User: The target is 3-oxoacyl-[acyl-carrier-protein] reductase FabG from an Oscillospiraceae bacterium.

Target sequence: MIGLTRALAKELGPSGITVNCVAPGVIATDMLTGLDGAALEALREETPLGRLGAPADVAGCIAFLASEAAAFLTGQVLGPNGGLVI

Starting binder: SEEIKRIAELLAELAERVALKAQKLGVRLRPGVFRSEDGGGEVEPPAEDEVLLIINFIKPLSDEELEKVKERIEEVMERL

Backbone model:
Amino acid sequence: MIGLTRALAKELGPSGITVNCVAPGVIATDMLTGLDGAALEALREETPLGRLGAPADVAGCIAFLASEAAAFLTGQVLGPNGGLVI
Amino acid sequence: SEEIKRIAELLAELAERVALKAQKLGVRLRPGVFRSEDGGGEVEPPAEDEVLLIINFIKPLSDEELEKVKERIEEVMERL
């Protein structure tokens, strides 16, 4: 993943195109609704920010990377994970 | 626009090739194509094993420039 992001960033940068990667942590979605409460609590306890991510946490990162404010960021990986690296 | 849709389709094919090579890693890549002037759109939340590739057009490109972009993407695909 990192190698592909960098390769595309190098190839497309001269055309005025940025290429970045968002690798989220655990995000509370319909997929996670199948986990029991003990599993969810364990994930929250392992997360330094003390909660699972929400879709809005990821949406904010995407909106930033898709804006002019991020025009000098390319070839980068952003991990909105609340500090949970697993 | 129609040219940006074609680029998004090409990137989706690229993502499938990467997924095929990375089957043992269990990671899926989902590309999203944006333009800075549009801001972000609605984006589906990622799956647990999904990584988002954010491609953002900082400036408008002509049809000729977009064809060059497609060629560059194809060159990356050939190196995979």

None of these binders has been made or tested, so every structure and binding effect is a prediction.

In the first round, is the binder's Leu53 to Thr variant worth synthesizing for tighter binding?

Advisor: No, it is predicted to bind far worse. Leu53, on the binder's second strand, rests against the target's Thr5 and Val19, while threonine only grazes Val19, Asn20 and Cys21. The shorter, more polar side chain probably leaves a hydrophobic patch poorly covered. The starting design stays the incumbent.

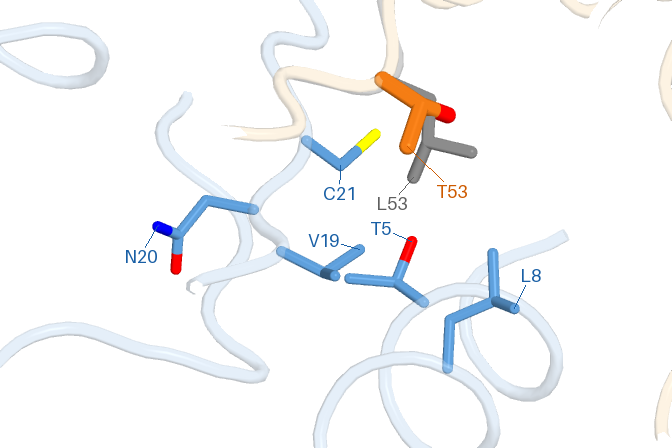
Leu53 to Thr near target Thr5, Val19 and Cys21, with the old side chain gray, the new one orange and target residues blue. Throughout, dashed lines are the polar contacts of just the one model drawn; a bond that most other predictions lack is treated as absent in the text.

User: With Leu52 to Arg, Ile73 to Leu and Val76 to Met, would the complex be more or less stable?

Advisor: Less stable, by prediction. Arg52 keeps the backbone hydrogen bond to target Val22 and the contact with Ile62. On the second helix, Leu73 still meets target Leu12, and Met76 adds Ala7. Placing a charge against hydrophobic Ile62 may be costly, but no single replacement can be blamed.

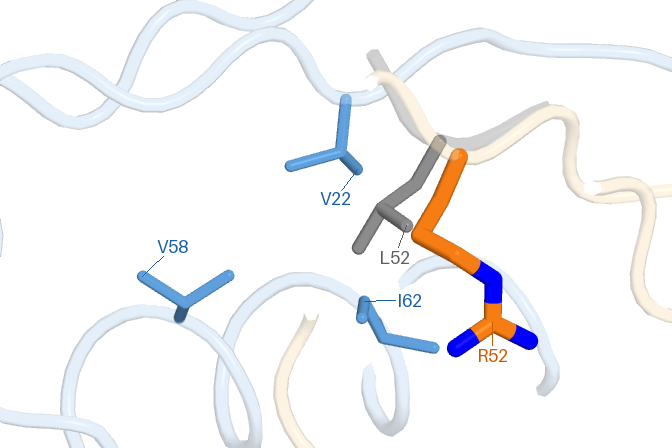
Leu52 to Arg, with target Val22, Val58 and Ile62.

User: Would swapping the incumbent for the Glu75 to His variant improve our hit?

Advisor: No, it is modelled as a lateral change. Glu75, on the second helix, lies near the like-charged target Glu11, and histidine makes no lasting contact. That repulsion seems to matter little, so Glu75 stays.

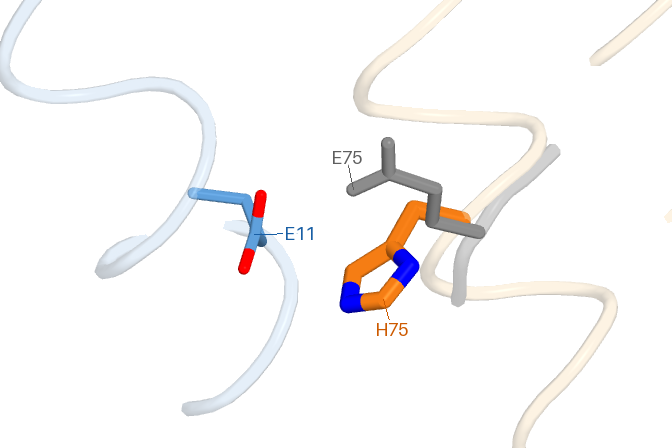
Glu75 to His, with target Glu11.

User: Should I expect Ser36 to Phe to boost binding?

Advisor: No, expect a decline. This loop serine brushes the target's Ala66, Ser67 and Glu68. Phenylalanine leans on Glu68, a charged and probably poor partner for a hydrophobic ring, and nearby binder Phe34 loses target Ile62.

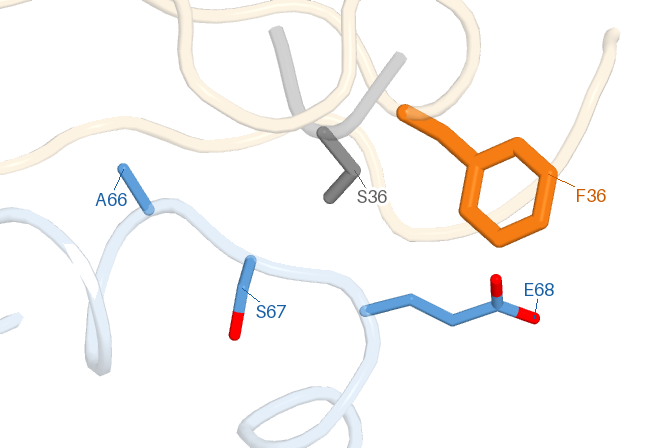
Ser36 to Phe, with target Ala66, Ser67 and Glu68.

User: What's the verdict on Ile58 to Arg?

Advisor: Strongly unfavourable, with much weaker predicted binding. Ile58, just past the second strand, forms a backbone hydrogen bond with target Gly16 and touches Thr18 and Ala71. Arginine keeps these and adds hydrogen bonds to Thr18 and the backbone of Leu65, Ser67 and Ala70. However, the binder shifts, and its Leu29, Phe34 and Leu53 lose hydrophobic contacts. In this setting, the new bonds may come at the expense of the overall fit.

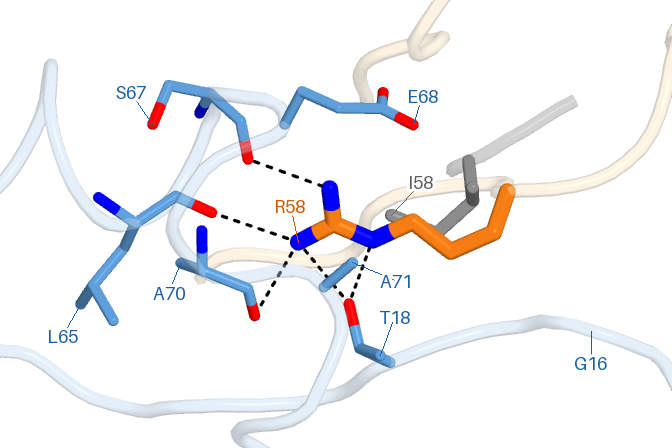
Ile58 to Arg, with target Gly16, Thr18, Leu65, Ser67 and Ala70.

User: Is Phe34 to Met worth making?

Advisor: No, it is predicted to bind more weakly. From the first strand, Phe34 covers Ile62 and Ala66 on a target helix, and methionine holds neither. A broad, rigid ring seems to suit that surface better than a flexible chain.

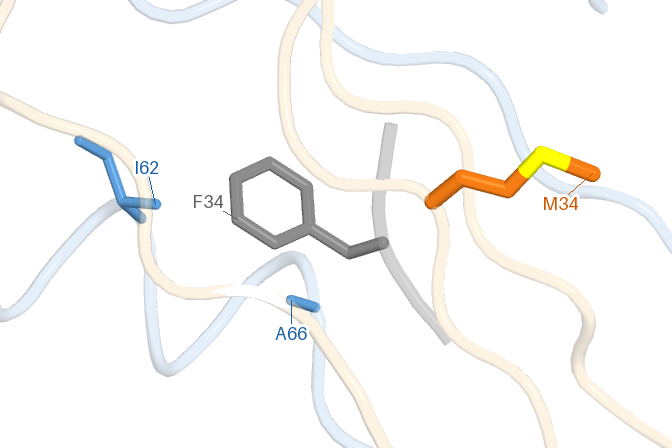
Phe34 to Met, with target Ile62 and Ala66.

User: How stable would the complex be with Val51 to Leu?

Advisor: About equally stable in the model. Val51, on the second strand, touches target Cys21 and Ala23, and leucine also reaches Met1. The site appears to accept either aliphatic residue without rewarding the extra length, so valine stays.

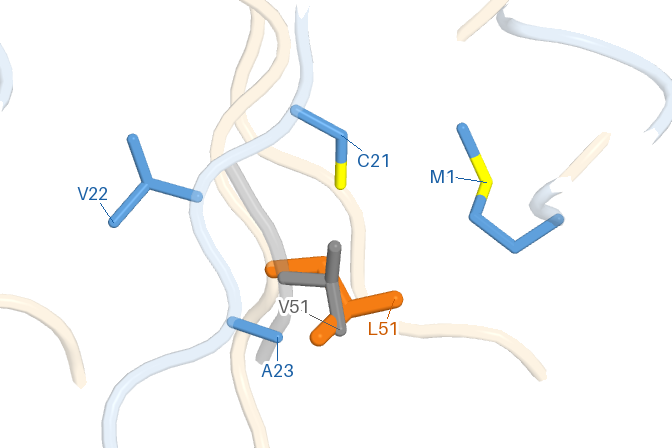
Val51 to Leu, with target Met1, Cys21 and Ala23.

User: Would Ile58 to His, Leu61 to Gln and Arg72 to Tyr improve on the incumbent?

Advisor: No, the predicted change is lateral. His58 keeps the backbone bond to target Gly16 and adds hydrogen bonds to Thr18 and Glu68. Gln61 gives up leucine's contact with target Ile17, while Tyr72 bonds to the backbone of Glu11, which arginine only skims. Gains and losses may cancel, and none of these is kept.

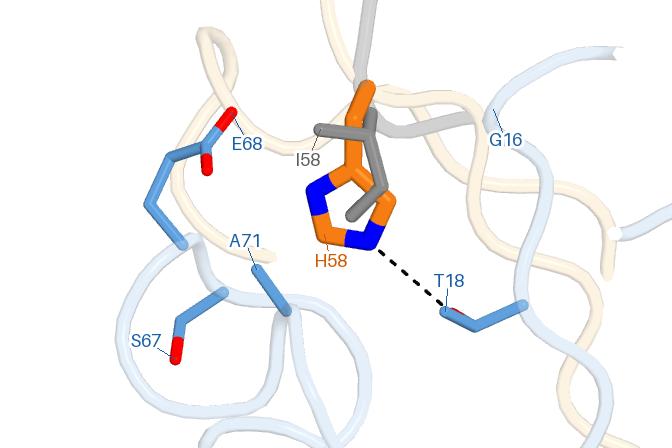
Ile58 to His, with target Gly16, Thr18, Glu68 and Ala71.

User: Should I expect a boost from Leu14 to Pro?

Advisor: No, expect a steep decline. Leu14, within the first helix, lies against target Leu4 and Leu8. With proline, no reliable binding arrangement emerges. Proline lacks the backbone NH that a helix needs, so it probably disrupts the fold as well as removing leucine's contacts.

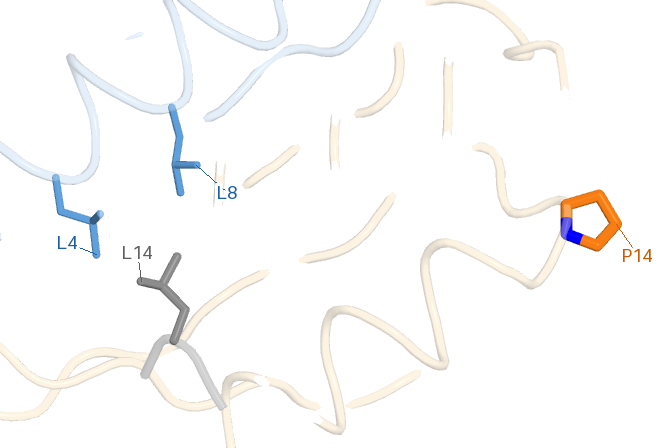
Leu14 to Pro, superimposed beside target Leu4 and Leu8.

User: What's the verdict on Ile58 to Trp?

Advisor: Very unfavourable for predicted binding. Tryptophan keeps isoleucine's contacts, reaches target Ser67 and Glu68, and hydrogen bonds to Thr18. Yet binder Leu29, Phe34 and Leu53 lose the same contacts as with arginine. On the starting design, a very large residue here may unsettle the rest of the interface.

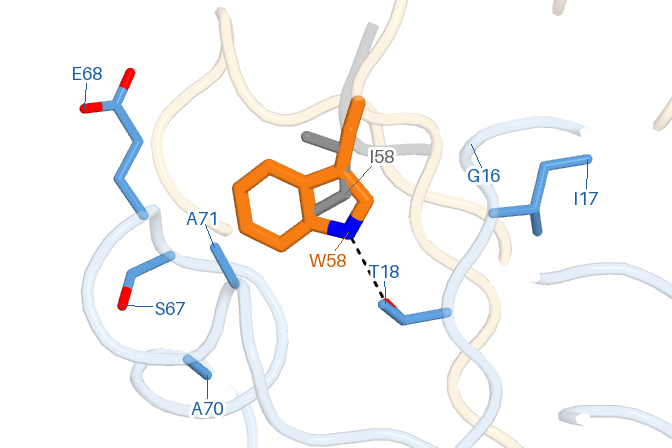
Ile58 to Trp, with target Gly16, Thr18, Ser67, Glu68 and Ala71.

User: Is a variant with Leu29 to Phe, Leu52 to Tyr and Ile54 to Phe worth synthesizing?

Advisor: No, it is expected to bind much worse, and the model cannot place it with confidence. In the incumbent, Leu29 touches target Met1, while Leu52 and Ile54 pair with the backbone of Val22 and Asn20 and share Ile62. Aromatic rings may crowd these strand positions, though their separate effects are unknown.

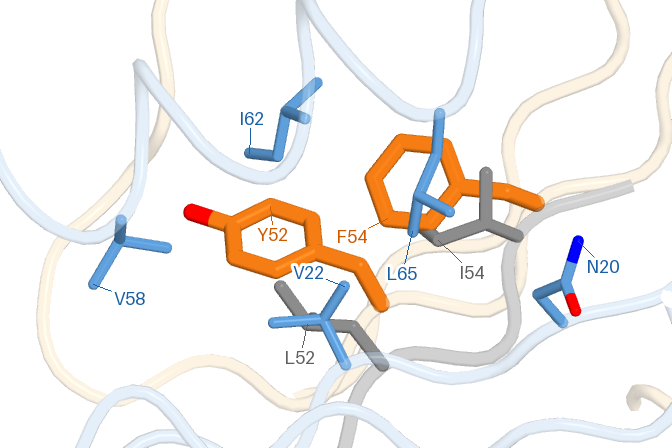
Ile54 to Phe and Leu52 to Tyr, with target Asn20, Val22, Ile62 and Leu65.

User: Would Ile55 to Phe, Asn56 to Arg and Leu61 to Phe make the complex more or less stable?

Advisor: Less stable, as computed. Phe55 extends from target Val19 to Leu12 and Ile17, Arg56 adds bonds to the backbone of Ala66 and Ser67, and Phe61 trades Ile17 for Gly16. Meanwhile, binder Ile58 loses target Thr18 and Ala71. The added bulk may displace a neighbour that already fits.

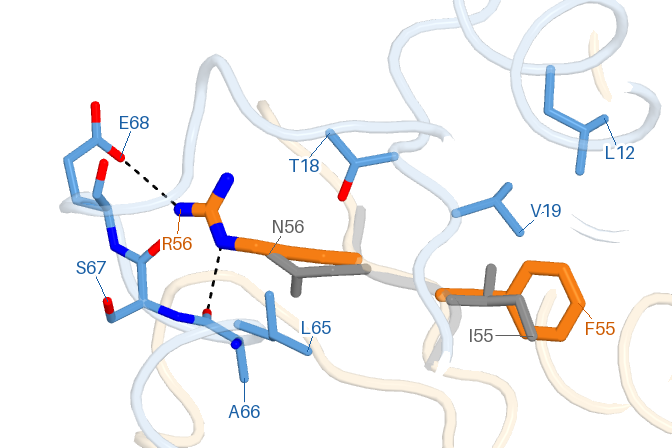
Asn56 to Arg and Ile55 to Phe, with target Leu12, Thr18, Val19, Ala66 and Ser67.

User: Would switching to Ile55 to Ala, Lys59 to Tyr and Val69 to Gly improve our hit?

Advisor: No, a major setback is predicted, with no dependable pose. Ile55 covers target Val19, Val69 meets Ile17, and Lys59 only skirts Ser15 and Gly16. Alanine and glycine strip away hydrophobic bulk, and glycine may loosen the second helix, but the round cannot separate these causes.

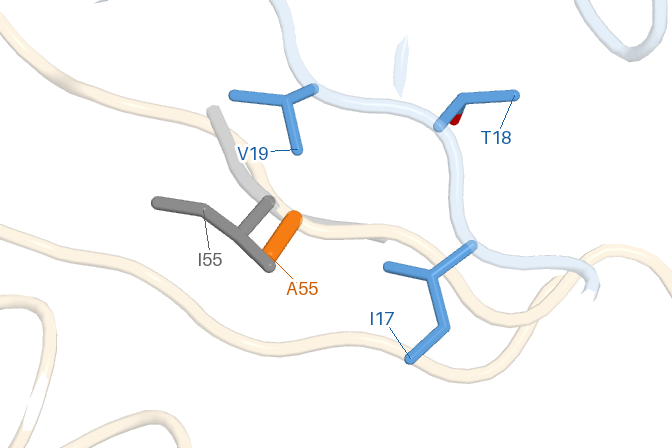
Ile55 to Ala, with target Ile17, Thr18 and Val19.

User: Should I expect Leu29 to Arg to strengthen binding?

Advisor: No, expect a sharp drop. Leu29, on the first strand, touches target Met1, and with arginine the model finds no convincing complex. A long, charged side chain probably fits this hydrophobic spot badly, or disturbs the binder's own core.

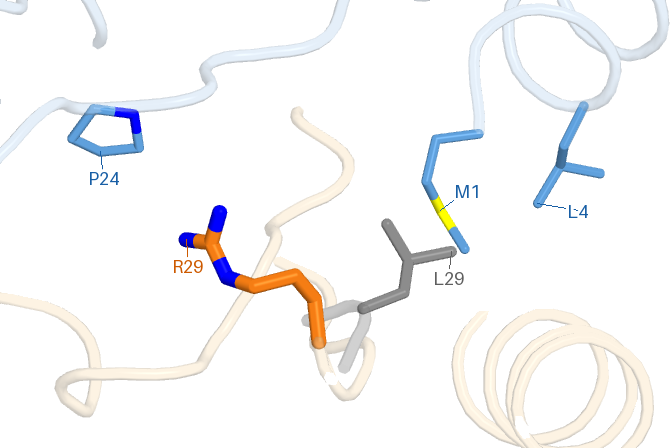
Leu29 to Arg, superimposed beside target Met1, Leu4 and Pro24.

User: What's the verdict on Val43 to Met?

Advisor: Favourable: predicted binding improves, and this variant becomes the incumbent. Both residues reach from a loop to target Ile62, and the longer, flexible methionine may fit it more snugly. Elsewhere, binder Val18 gains target Leu8 and Arg72 bonds to the backbone of Glu11. Binder Phe34 loses Ile62 and Leu53 loses Thr5, so those particular losses cannot alone explain the earlier setbacks.

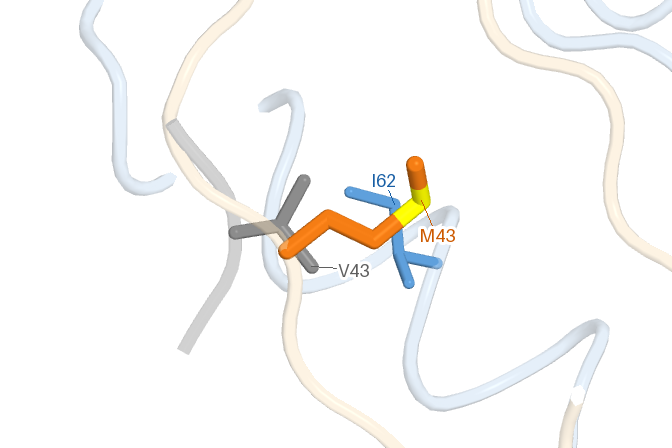
Val43 to Met, with target Ile62.

User: Is it worth synthesizing that incumbent with Val27 to Ile, Glu48 to Pro and Ile58 to Arg?

Advisor: Yes, likely worth it: predicted binding improves, and all are carried forward. Ile27 keeps valine's contact with target Met1. Pro48 settles against Met31, which glutamate hardly reaches, and may stiffen its loop. Arg58 again bonds to target Thr18 and the backbone of Leu65, Ser67 and Ala70. Since arginine alone does badly on the starting design, it either depends on its new context or is outweighed by its companions.

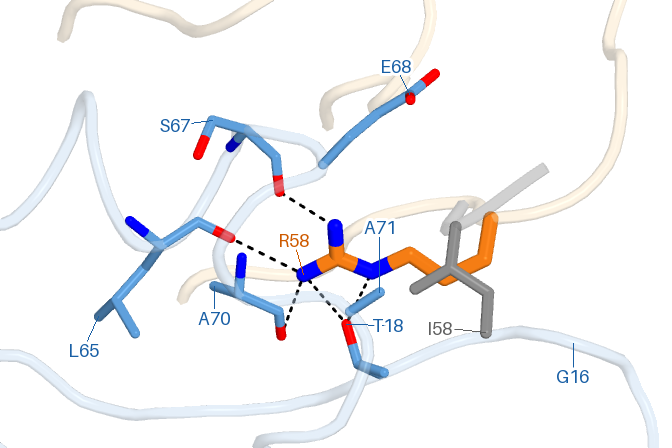
Ile58 to Arg, with target Gly16, Thr18, Leu65, Ser67 and Ala70.

User: If Leu61 to Arg goes in, is the complex more or less stable?

Advisor: More stable in the prediction, making this the new incumbent. By now this loop leucine has no persistent target contact, and arginine has none either. Binder Leu11 gains target Ile17 and Ile54 gains Ala66, while other contacts fade. A charged residue may suit an exposed position, but the contacts do not really explain the gain.

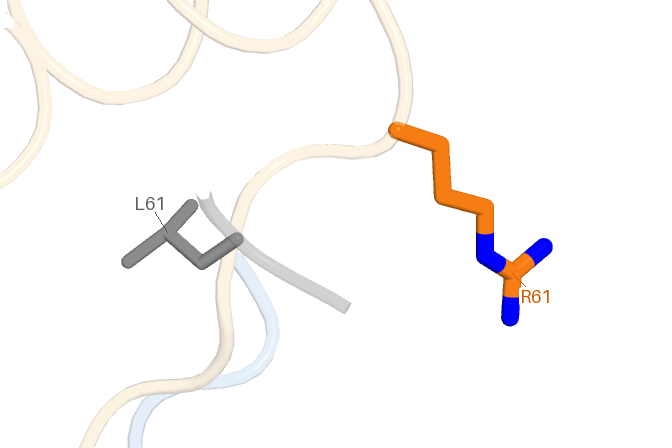
Leu61 to Arg in superimposed binders, with no target residue close enough to draw.

User: Would Leu29 to Tyr, Met43 to Arg and Phe57 to Tyr improve on the incumbent?

Advisor: No, they are a large predicted setback. Leu29 now just grazes target Leu4, whereas tyrosine touches Met1 and Cys21 and bonds to Thr5 and the Met1 backbone. Arg43 still meets hydrophobic Ile62, but brings a charge, and position 57 stays marginal. On the second strand, Val51, Leu53 and Ile54 lose target Ala23, Val19 and Ala66, respectively. Crowding at 29 and charge at 43 are both plausible causes.

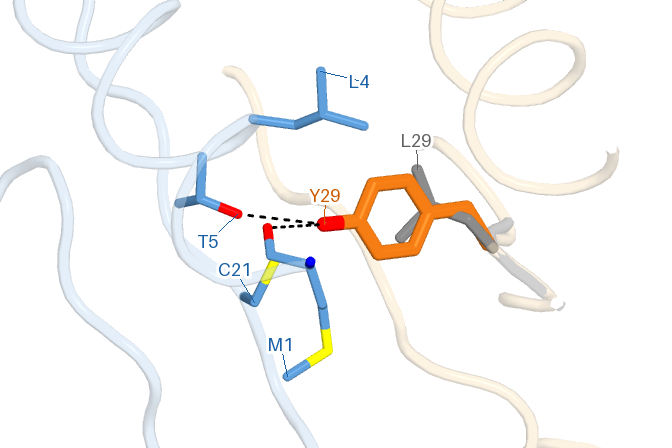
Leu29 to Tyr, with target Met1, Leu4, Thr5 and Cys21.

User: Should I expect Lys70 to Arg to boost binding?

Advisor: No, expect no change. Neither residue engages the target from this spot on the second helix, and the charge is the same. Lys70 stays.

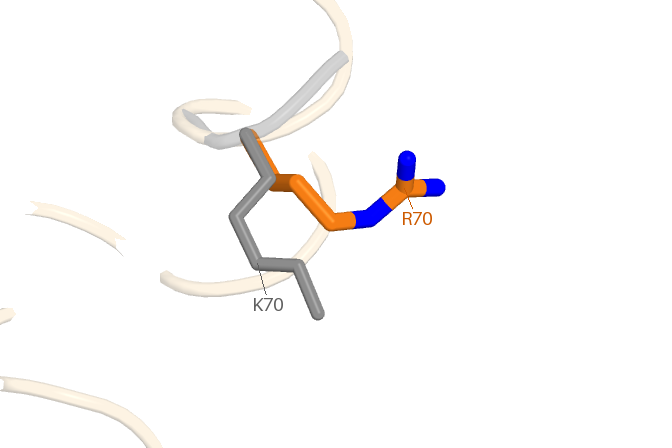
Lys70 to Arg, with no target residue close enough to draw.

User: Which design comes out best, and what does this target want?

Advisor: The best carries Val27 to Ile, Val43 to Met, Glu48 to Pro, Ile58 to Arg and Leu61 to Arg. It is predicted to bind far better than the start, with a confidently modelled interface.

Final binder: SEEIKRIAELLAELAERVALKAQKLGIRLRPGVFRSEDGGGEMEPPAPDEVLLIINFRKPRSDEELEKVKERIEEVMERL

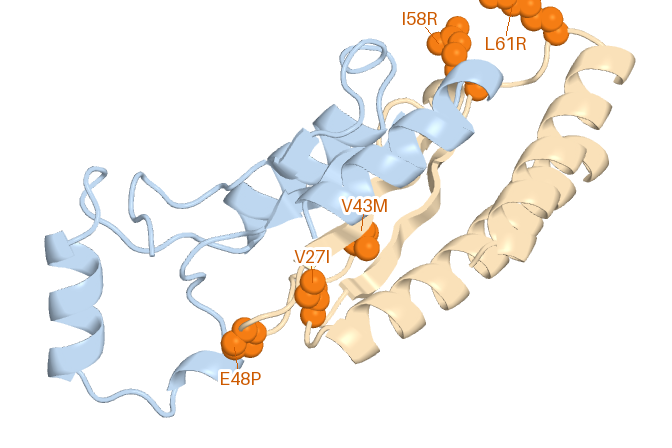
The final complex, with the target pale blue, the binder pale orange and the side chains that differ from the start as orange spheres.

The predictions favour a binder that extends the target's sheet, with Leu52, Ile54 and Asn56 pairing through their backbones with target Val22, Asn20 and Thr18. Aliphatic side chains suit positions 51 to 55, especially leucine at 53 over target Val19. Around target Ile62 and Ala66, they favour phenylalanine at 34 and methionine at 43. Binder Ile27 and Pro48 cover target Met1 and Met31, though their benefit is seen only as part of a group.

Helical residues Leu11, Val18 and Ile73 add hydrophobic contacts, and Arg72 and Arg79 form salt bridges with target Glu11. Arginine is favoured at 61, away from the target. Arg58 is less certain: its results vary with context, and it is not among the final design's clear contacts.

The predictions argue against proline at 14, phenylalanine at 36, tryptophan at 58, and charge or probably aromatic bulk at 29. Shrinking the strand's hydrophobic residues or crowding it with rings also looks risky. Extra hydrogen bonds often accompany weaker predicted binding here, so preserving the strand pairing and its hydrophobic fit appears to come first.